Designing a nanobody against ribosomal protein bS6

The target is bS6, a protein of the small subunit of the bacterial ribosome, here from the Terrabacteria group.

Target sequence: MRKYELMYIVNPSLDDATRGALIENLHGILTNNGATLVSVDEWGLRDLAYEIKDLTKGYYVVTTFTSAEEAALNEFDRLARINKDVVRHMIVRLDEQN

The site spans several strands and the helix and loops beside them. The target's strands supply nonpolar side chains such as Met7, Trp43, Met90, Ile91 and Val92, interspersed with charged ones, while the helix supplies Glu70, Leu73, Asn74, Asp77 and Arg81.

Starting nanobody sequence: QVQLQESGGGLVQPGGSLRLSCAASGFTFSDYNMYWVRQAPGEGREWVSVILADSFLTYYADSVKGRFTIARDNVKNTLYLLMDSLKSDDTAVYYCAAVEADWTGRIGRPHWGQGTQVTVSS

The two are predicted to dock like this:
């Protein structure tokens, strides 16, 4: 099992219910493709250091998960790229050493 | 070549303080998210803190919130961890790690330092 950190930013204009549903759906991409969630930390609404897609704010979520394979990571990346409400995302492998 | 060199570890009594440094070279430091990660004896690596490339946003694991402060100096290419109110549970090798702030969704693979030992015991 490999350990990953996913950080993503969602559209800050979503209301709480819509944002909650989006977050649930995004995490479902991971779990439906063999990942196990370890933690979810919603950092919440934050000022961006610079403008991104005409936004000055974003809603940050940091999710730690484990997976034996990269299927969950690849599917998350594919779907996040086409979702207009996912501003940015980044996945880091935490358990690998150079 | 990316180089990260931690320093400032040592033996300290419970309740004490330490300041860790991580000197960076071989890359554009300001383009990288910087992490502190620790590994206690017999444990896996535990994420401690992150400071994003713009140094505006910081975040901490619950176990260290309010006690540890992460900072970076993009002029000196140095990452810091100020540790206060140290407990025996903080005993670990502390690593700095650099991940390019590449929001294209590719899996980031950290560049790791060699680590500095922090031992908290009475």
């Amino acid at each position: 099992m490999r350990k990953y950190e996913l950080m993503y930013i969602v559209n800050p204009s979503l209301d709480d219910a819509t944002r909650g549903a989006l977050i649930e759906n995004l995490h479902g991409i991971l779990t439906n493709n063999g990942a196990t969630l370890v933690s979810v930390d919603e950092w919440g609404l934050r000022d961006l250091a610079y403008e991104i897609k005409d936004l000055t704010k974003g809603y940050y979520v940091v999710t730690t998960f484990t997976s034996a394979e990269e299927a969950a990571l690849n599917e998350f990346d594919r779907l996040a790229r086409i979702n207009k409400d996912v501003v940015r995302h980044m996945i880091v492998r935490l358990d690998e050493q150079n | 070549q990316v180089q990260l060199q931690e320093s400032g570890g040592g033996l300290v009594q419970p309740g004490g303080s330490l300041r860790l440094s991580c000197a960076a070279s071989g890359f554009t430091f300001s383009d990288y998210n910087m992490y502190w990660v620790r590994q206690a004896p017999g444990e896996g690596r535990e994420w401690v803190s992150v400071i994003l490339a713009d140094s505006f946003l910081t975040y901490y694991a619950d176990s260290v919130k309010g006690r540890f402060t992460i900072a970076r100096d993009n002029v000196k290419n140095t990452l810091y961890l100020l540790m206060d109110s140290l407990k025996s549970d903080d005993t670990a090798v502390y690593y700095c790690a650099a991940v390019e702030a590449d929001w294209t969704g590719r899996i980031g693979r950290p560049h790791w330092g060699q680590g500095t030992q922090v031992t908290v015991s009475s």

This binder meets the site mainly through its CDR2 and CDR3 loops. Numbering is sequential along each chain and follows no antibody scheme. Every structure and outcome here is a computational prediction, and nothing comes from an assay. Each trial modifies the running best, initially the starting design, and is compared with it.

1. D54F, A101E and I107W together make predicted affinity far lower. In the starting binder, Asp54 rests against target Ala49, Ala101 grazes target Met90, and Ile107 leans on target Leu73. The variant cannot be placed reliably on the target. Tryptophan may be too bulky beside the helix, but the other changes could equally be responsible.

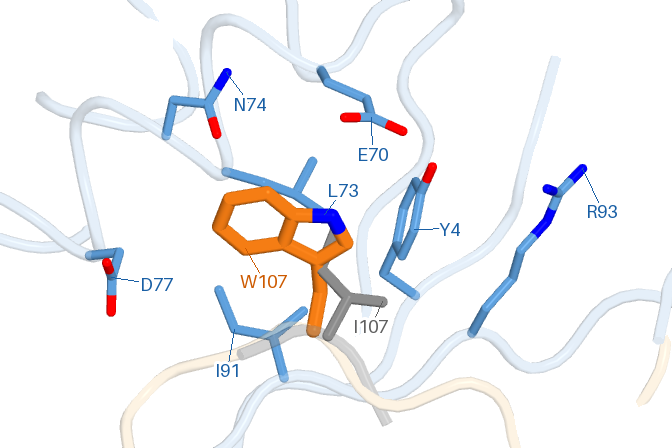
I107W near target Tyr4, Leu73 and Ile91, with the old side chain gray, the new one orange and target residues blue. These views use one predicted model apiece and draw its polar contacts as dashes; a bond that most other predictions lack is treated as absent in the text.

2. With D102G and W103Y, computed binding goes down sharply. Binder Asp102 only brushes target Met90, whereas Trp103 nestles among target Met7, Ile9, Arg88, His89 and Met90. No dependable model of the new complex emerges. Tyrosine's smaller ring probably covers this patch less well, and glycine may also loosen the loop.

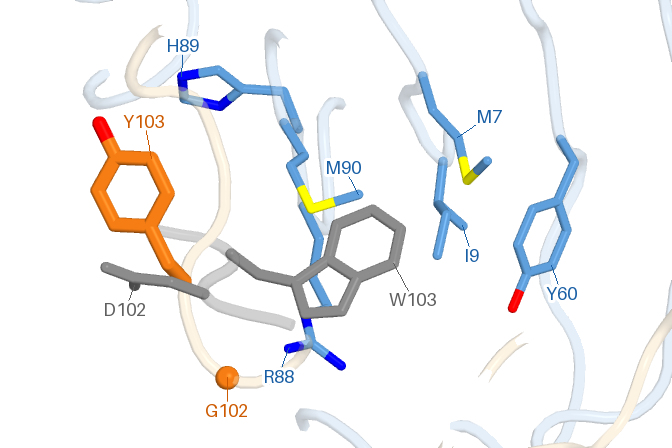
W103Y and D102G overlaid on the earlier pose, with target Met7, Ile9, Arg88 and Met90.

3. Y59I and R109K are expected to hurt. The binder's Tyr59 lies against target Asp41 and Trp43, and its Arg109 forms a salt bridge with target Glu96. Lysine keeps the charge, so losing the aromatic ring is a plausible cause, although the variant's position is too uncertain to check this.

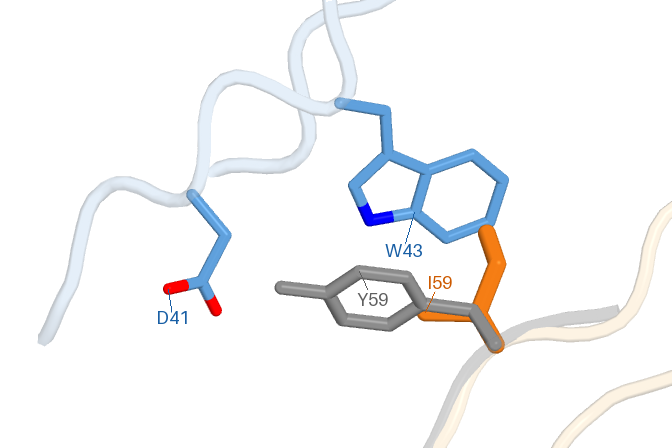
Y59I superimposed on the earlier pose, beside target Asp41 and Trp43.

4. The variant with F56Y, W103T and P110L is predicted to bind far more weakly. Beforehand, binder Phe56 touches target Asp47, and binder Pro110 sits on target Val92 and Arg93. The new contacts cannot be read with confidence, but threonine seems much too small to replace the binder's Trp103 across its broad patch.

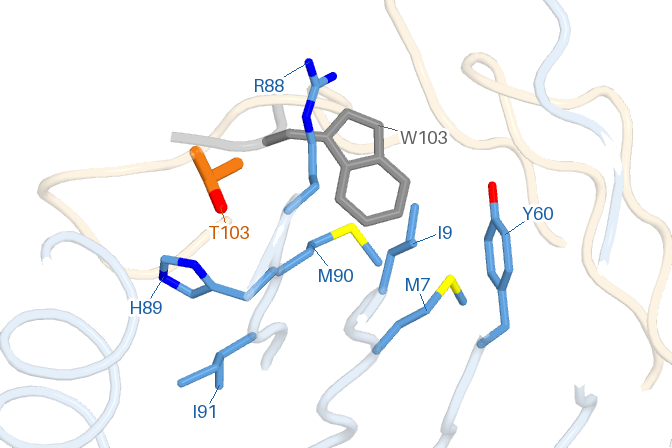
W103T among target Met7, Ile9, Arg88, His89 and Met90.

5. E100V and P110W are expected to hurt greatly. Binder Glu100 has only a glancing contact with target Met90, while Pro110 lies against the target strand carrying Val92 and Arg93. A large, rigid indole may not fit there, though without a trustworthy pose this remains a guess.

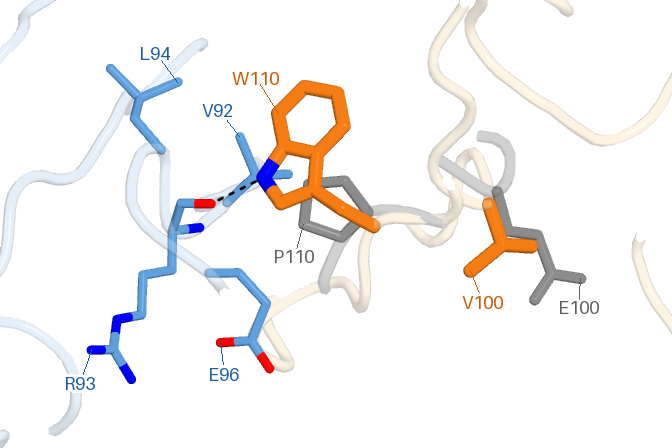
P110W and E100V, with target Val92, Arg93, Leu94 and Glu96.

6. E100S and R109H leave predicted affinity about the same. Binder Ser100 grazes target Met90, as glutamate did. His109 trades the salt bridge to target Glu96 for a hydrogen bond and removes a positive charge from beside target Arg93. Elsewhere, binder Asp54 gains a salt bridge to target Arg88. Gains and losses may cancel, and the starting design remains the running best.

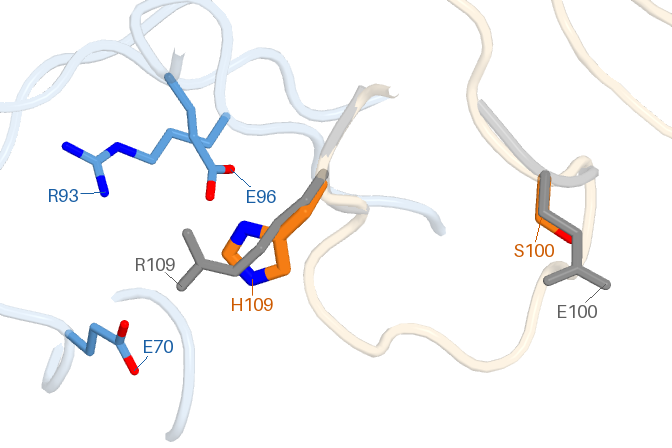
R109H and E100S, with target Glu70, Arg93 and Glu96.

7. Computed binding goes down with L57D and Y59R. Both new binder residues form salt bridges, Asp57 with target Arg46 and Arg59 with target Asp41. However, leucine's contact with target Tyr60 disappears, as does the backbone hydrogen bond between binder Gly108 and target Arg93. Surface charges must shed water to pair, so these bridges may not repay what is lost.

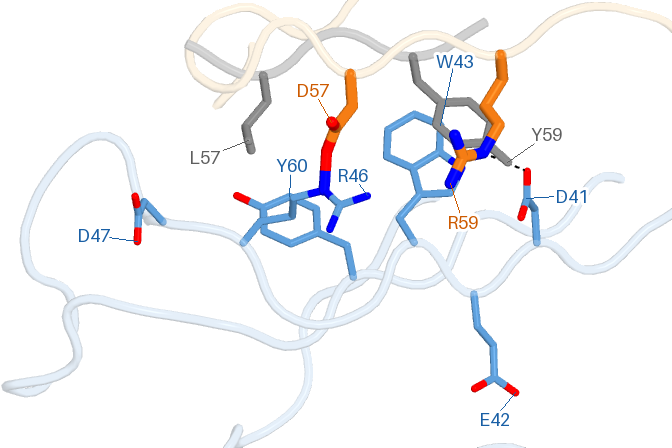
Y59R and L57D near target Asp41, Trp43, Arg46 and Tyr60.

8. With E100A, G105A and R109Y, predicted affinity is higher, and this design becomes the running best. Binder Tyr109 gives up arginine's salt bridge to target Glu96 and lies against target Arg93, plausibly replacing repulsion with a favorable contact between ring and cation. The new alanines scarcely reach the target, but binder Arg106 gains a salt bridge to target Glu70 and a hydrogen bond to target Asn74. No single change can take the credit.

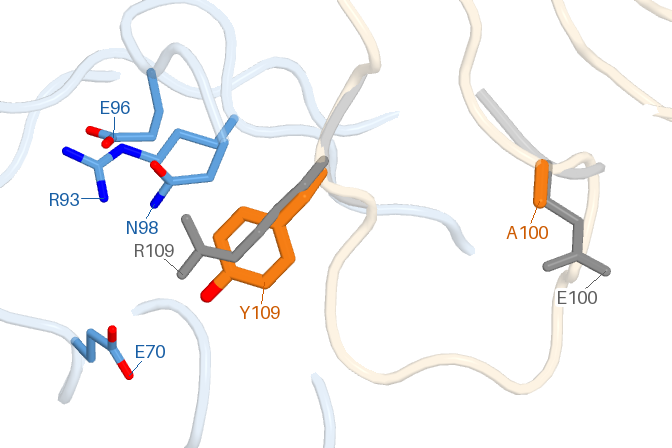
R109Y and E100A, with target Glu70, Arg93, Glu96 and Asn98.

9. R106K and I107E send computed binding steeply down. In the running best, binder Arg106 engages the target helix from Glu70 to Asp77, and Ile107 now contacts target Tyr4 and Ile91. The variant has no reliable placement. Glutamate probably suits those largely nonpolar neighbors poorly, and lysine may not reproduce arginine's spread of interactions.

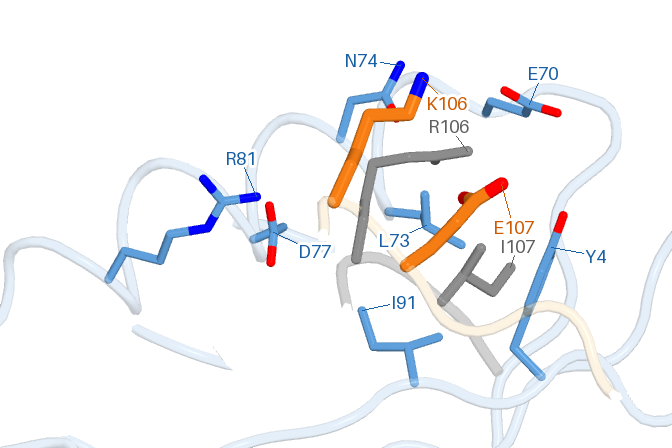
R106K and I107E near target Tyr4, Glu70, Asn74, Asp77 and Ile91.

10. L52Y, Y59R and I107H are together expected to hurt. Binder Tyr52 keeps leucine's contact with target Met7 and adds a hydrogen bond to target Glu5, while Arg59 leaves target Asp41 to pair with that same glutamate. His107 bonds to target Asp77 but loses target Tyr4, and binder Thr104 loses its backbone hydrogen bond to target Arg81. The new polar contacts apparently do not make up for those displaced.

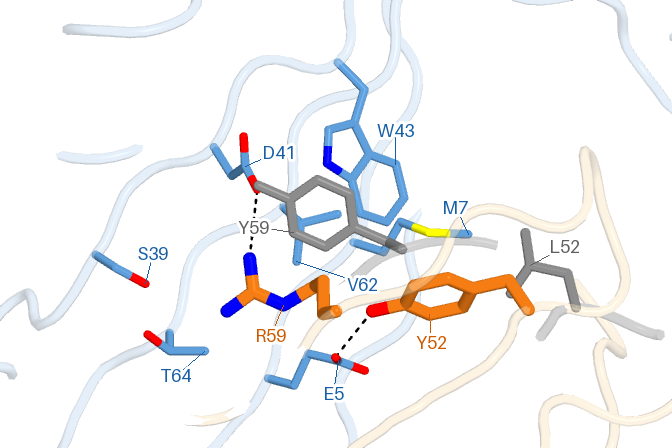
Y59R and L52Y beside target Glu5, Met7, Asp41 and Trp43.

11. Predicted affinity is lower with L52I and G108E. Binder Ile52 still touches target Met7. Glu108 keeps glycine's backbone hydrogen bonds to target Ile91 and Arg93 and adds contact with target Met90, but neighboring Ile107 comes away from target Tyr4 and Ile91. The cost may lie in that lost packing or in placing a charge against methionine.

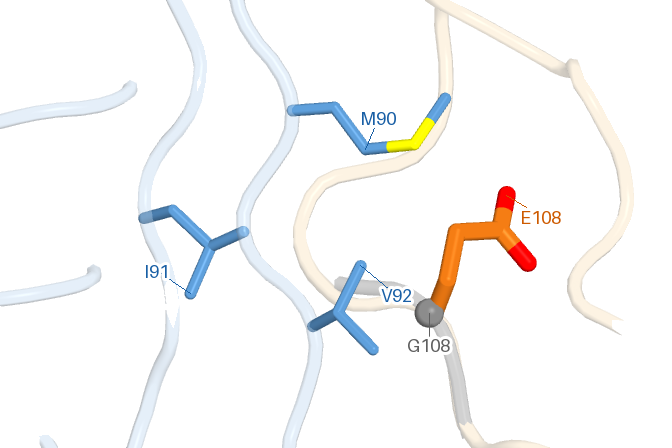
G108E alongside target Met90, Ile91 and Val92.

12. After D102G, W103S and G108E, the nanobody is predicted to bind more weakly. Its Gly102 makes no consistent contact, and Ser103 retains only a light touch on target Met90 from the patch that tryptophan covered. Binder Glu108 reaches target Met90 and Val92, but Tyr59 loses target Asp41. Removing the indole is a likely contributor, although it is not tested alone.

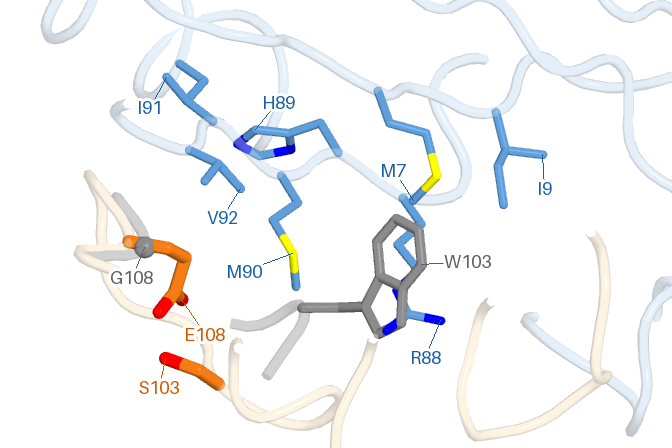
G108E and W103S, with target Met7, Ile9, Met90 and Val92.

13. D54R and V99W give a far lower predicted affinity. In the running best, binder Asp54 touches target Tyr50 and binder Val99 meets target Val92. The altered complex is too uncertain to interpret. Crowding by tryptophan and the charge reversal in CDR2 are both possible causes.

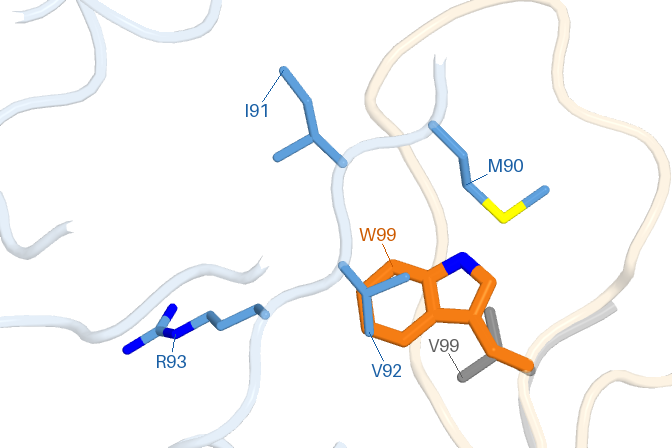
V99W laid over the earlier pose, near target Met90 and Val92.

14. With V99L and R106K, computed binding goes down. Binder Leu99 keeps target Val92 and also reaches Met90. Lys106 preserves the hydrogen bond to target Asn74 but loses the salt bridge to target Glu70 and the contact with Leu73, while binder Ile107 slips off target Tyr4 and Ile91. This suggests that the helix favors arginine's reach and flat head as well as its charge.

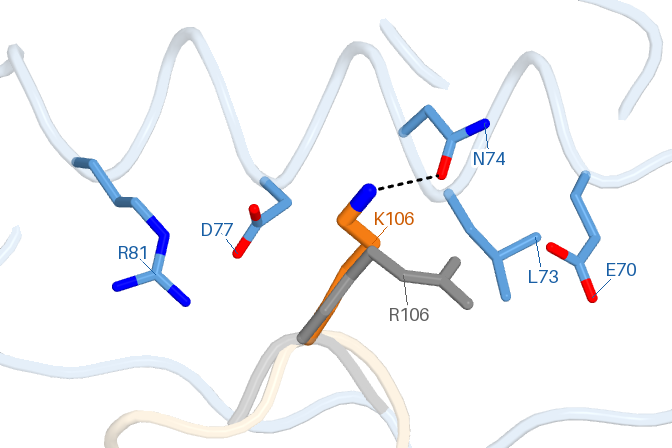
R106K facing target Glu70, Leu73, Asn74 and Asp77.

15. With G108Q and P110M, the nanobody is predicted to bind far more tightly, and both changes enter the running best. Binder Gln108 keeps the backbone bonds to target Ile91 and Arg93 and lays its side chain over target Met90 and Val92. Glutamate makes similar contacts in trial 12, so being neutral may matter. Binder Met110 packs against target Val92 and Leu94 and forms a backbone hydrogen bond with target Arg93. Unlike proline, methionine has a backbone NH, which may extend the strand pairing. Leucine and tryptophan have one too, so side-chain fit or the accompanying changes presumably set trials 4 and 5 apart.

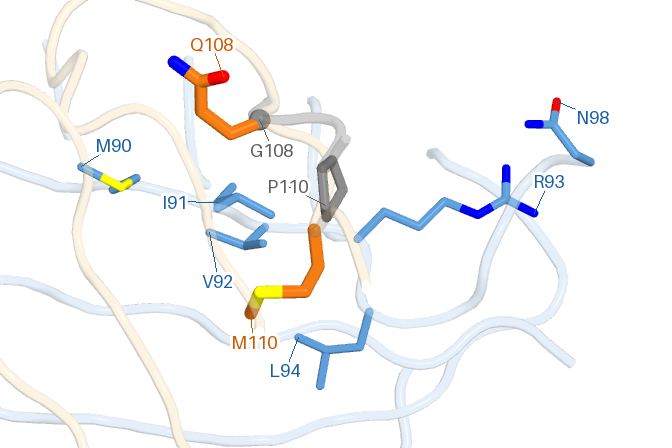
G108Q and P110M along target residues Met90 to Leu94.

16. D54Y and I107L are expected to help, and the running best takes on both. Binder Tyr54 merely skims target Ala49, where aspartate touched target Tyr50. Binder Ile107 had retained only target Tyr4, but Leu107 fits among target Tyr4, Leu73, Ile91 and Val92. Fuller nonpolar packing is the likelier source of the gain, even though binder Gln108 loses its packing against target Met90 and Val92.

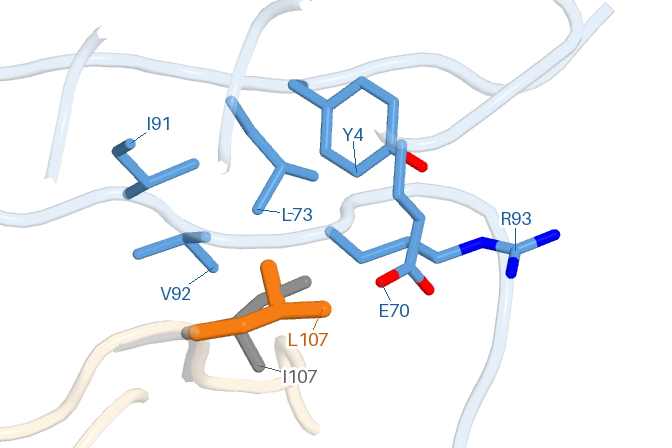
I107L among target Tyr4, Leu73, Ile91 and Val92.

17. Y59I and A101W lower the predicted affinity. Binder Ile59 keeps target Trp43 but loses target Asp41. Trp101 reaches target Met7 and Met90, where alanine hardly made contact, while binder Leu52 loses its hold on Met7. The new ring may simply displace existing packing, and neither change is kept.

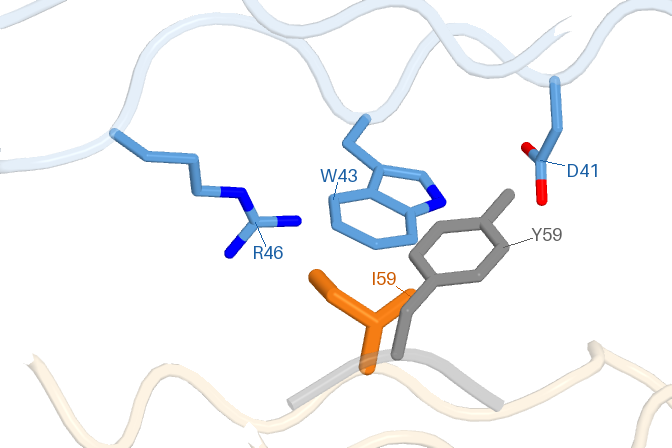
Y59I near target Asp41, Trp43 and Arg46.

The best design overall comes from trial 16 and is predicted to bind far more tightly than the start, with a confidently modelled interface. It carries D54Y, E100A, G105A, I107L, G108Q, R109Y and P110M.

Final nanobody sequence: QVQLQESGGGLVQPGGSLRLSCAASGFTFSDYNMYWVRQAPGEGREWVSVILAYSFLTYYADSVKGRFTIARDNVKNTLYLLMDSLKSDDTAVYYCAAVAADWTARLQYMHWGQGTQVTVSS

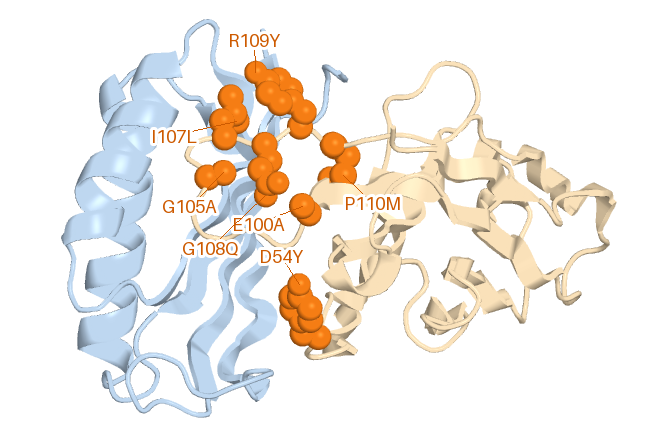
The whole final complex, with the target pale blue, the binder pale orange and side chains that differ from the start as orange spheres.

The predictions favor a binder whose CDR3 pairs its backbone with target Ile91 and Arg93, using flexible, uncharged residues such as Gln108 and Met110. Around this pairing, they favor the broad ring of Trp103 over target Met7 and Met90, Arg106 against the target helix, Leu107 in the nonpolar pocket by target Tyr4, and Tyr109 against target Arg93. Compact Val99 stays beside target Val92, and in CDR2, Leu52, Leu57 and Tyr59 gather around target Trp43.

The predictions disfavor designs that shrink binder Trp103, replace Tyr59, shorten Arg106 to lysine, put glutamate at 107 or 108, or introduce tryptophan at 99, 101, 107 or 110. Because every trial combines changes, these preferences are inferences. Overall, computed binding gains more from well-fitted packing and backbone pairing than from salt bridges made at their expense.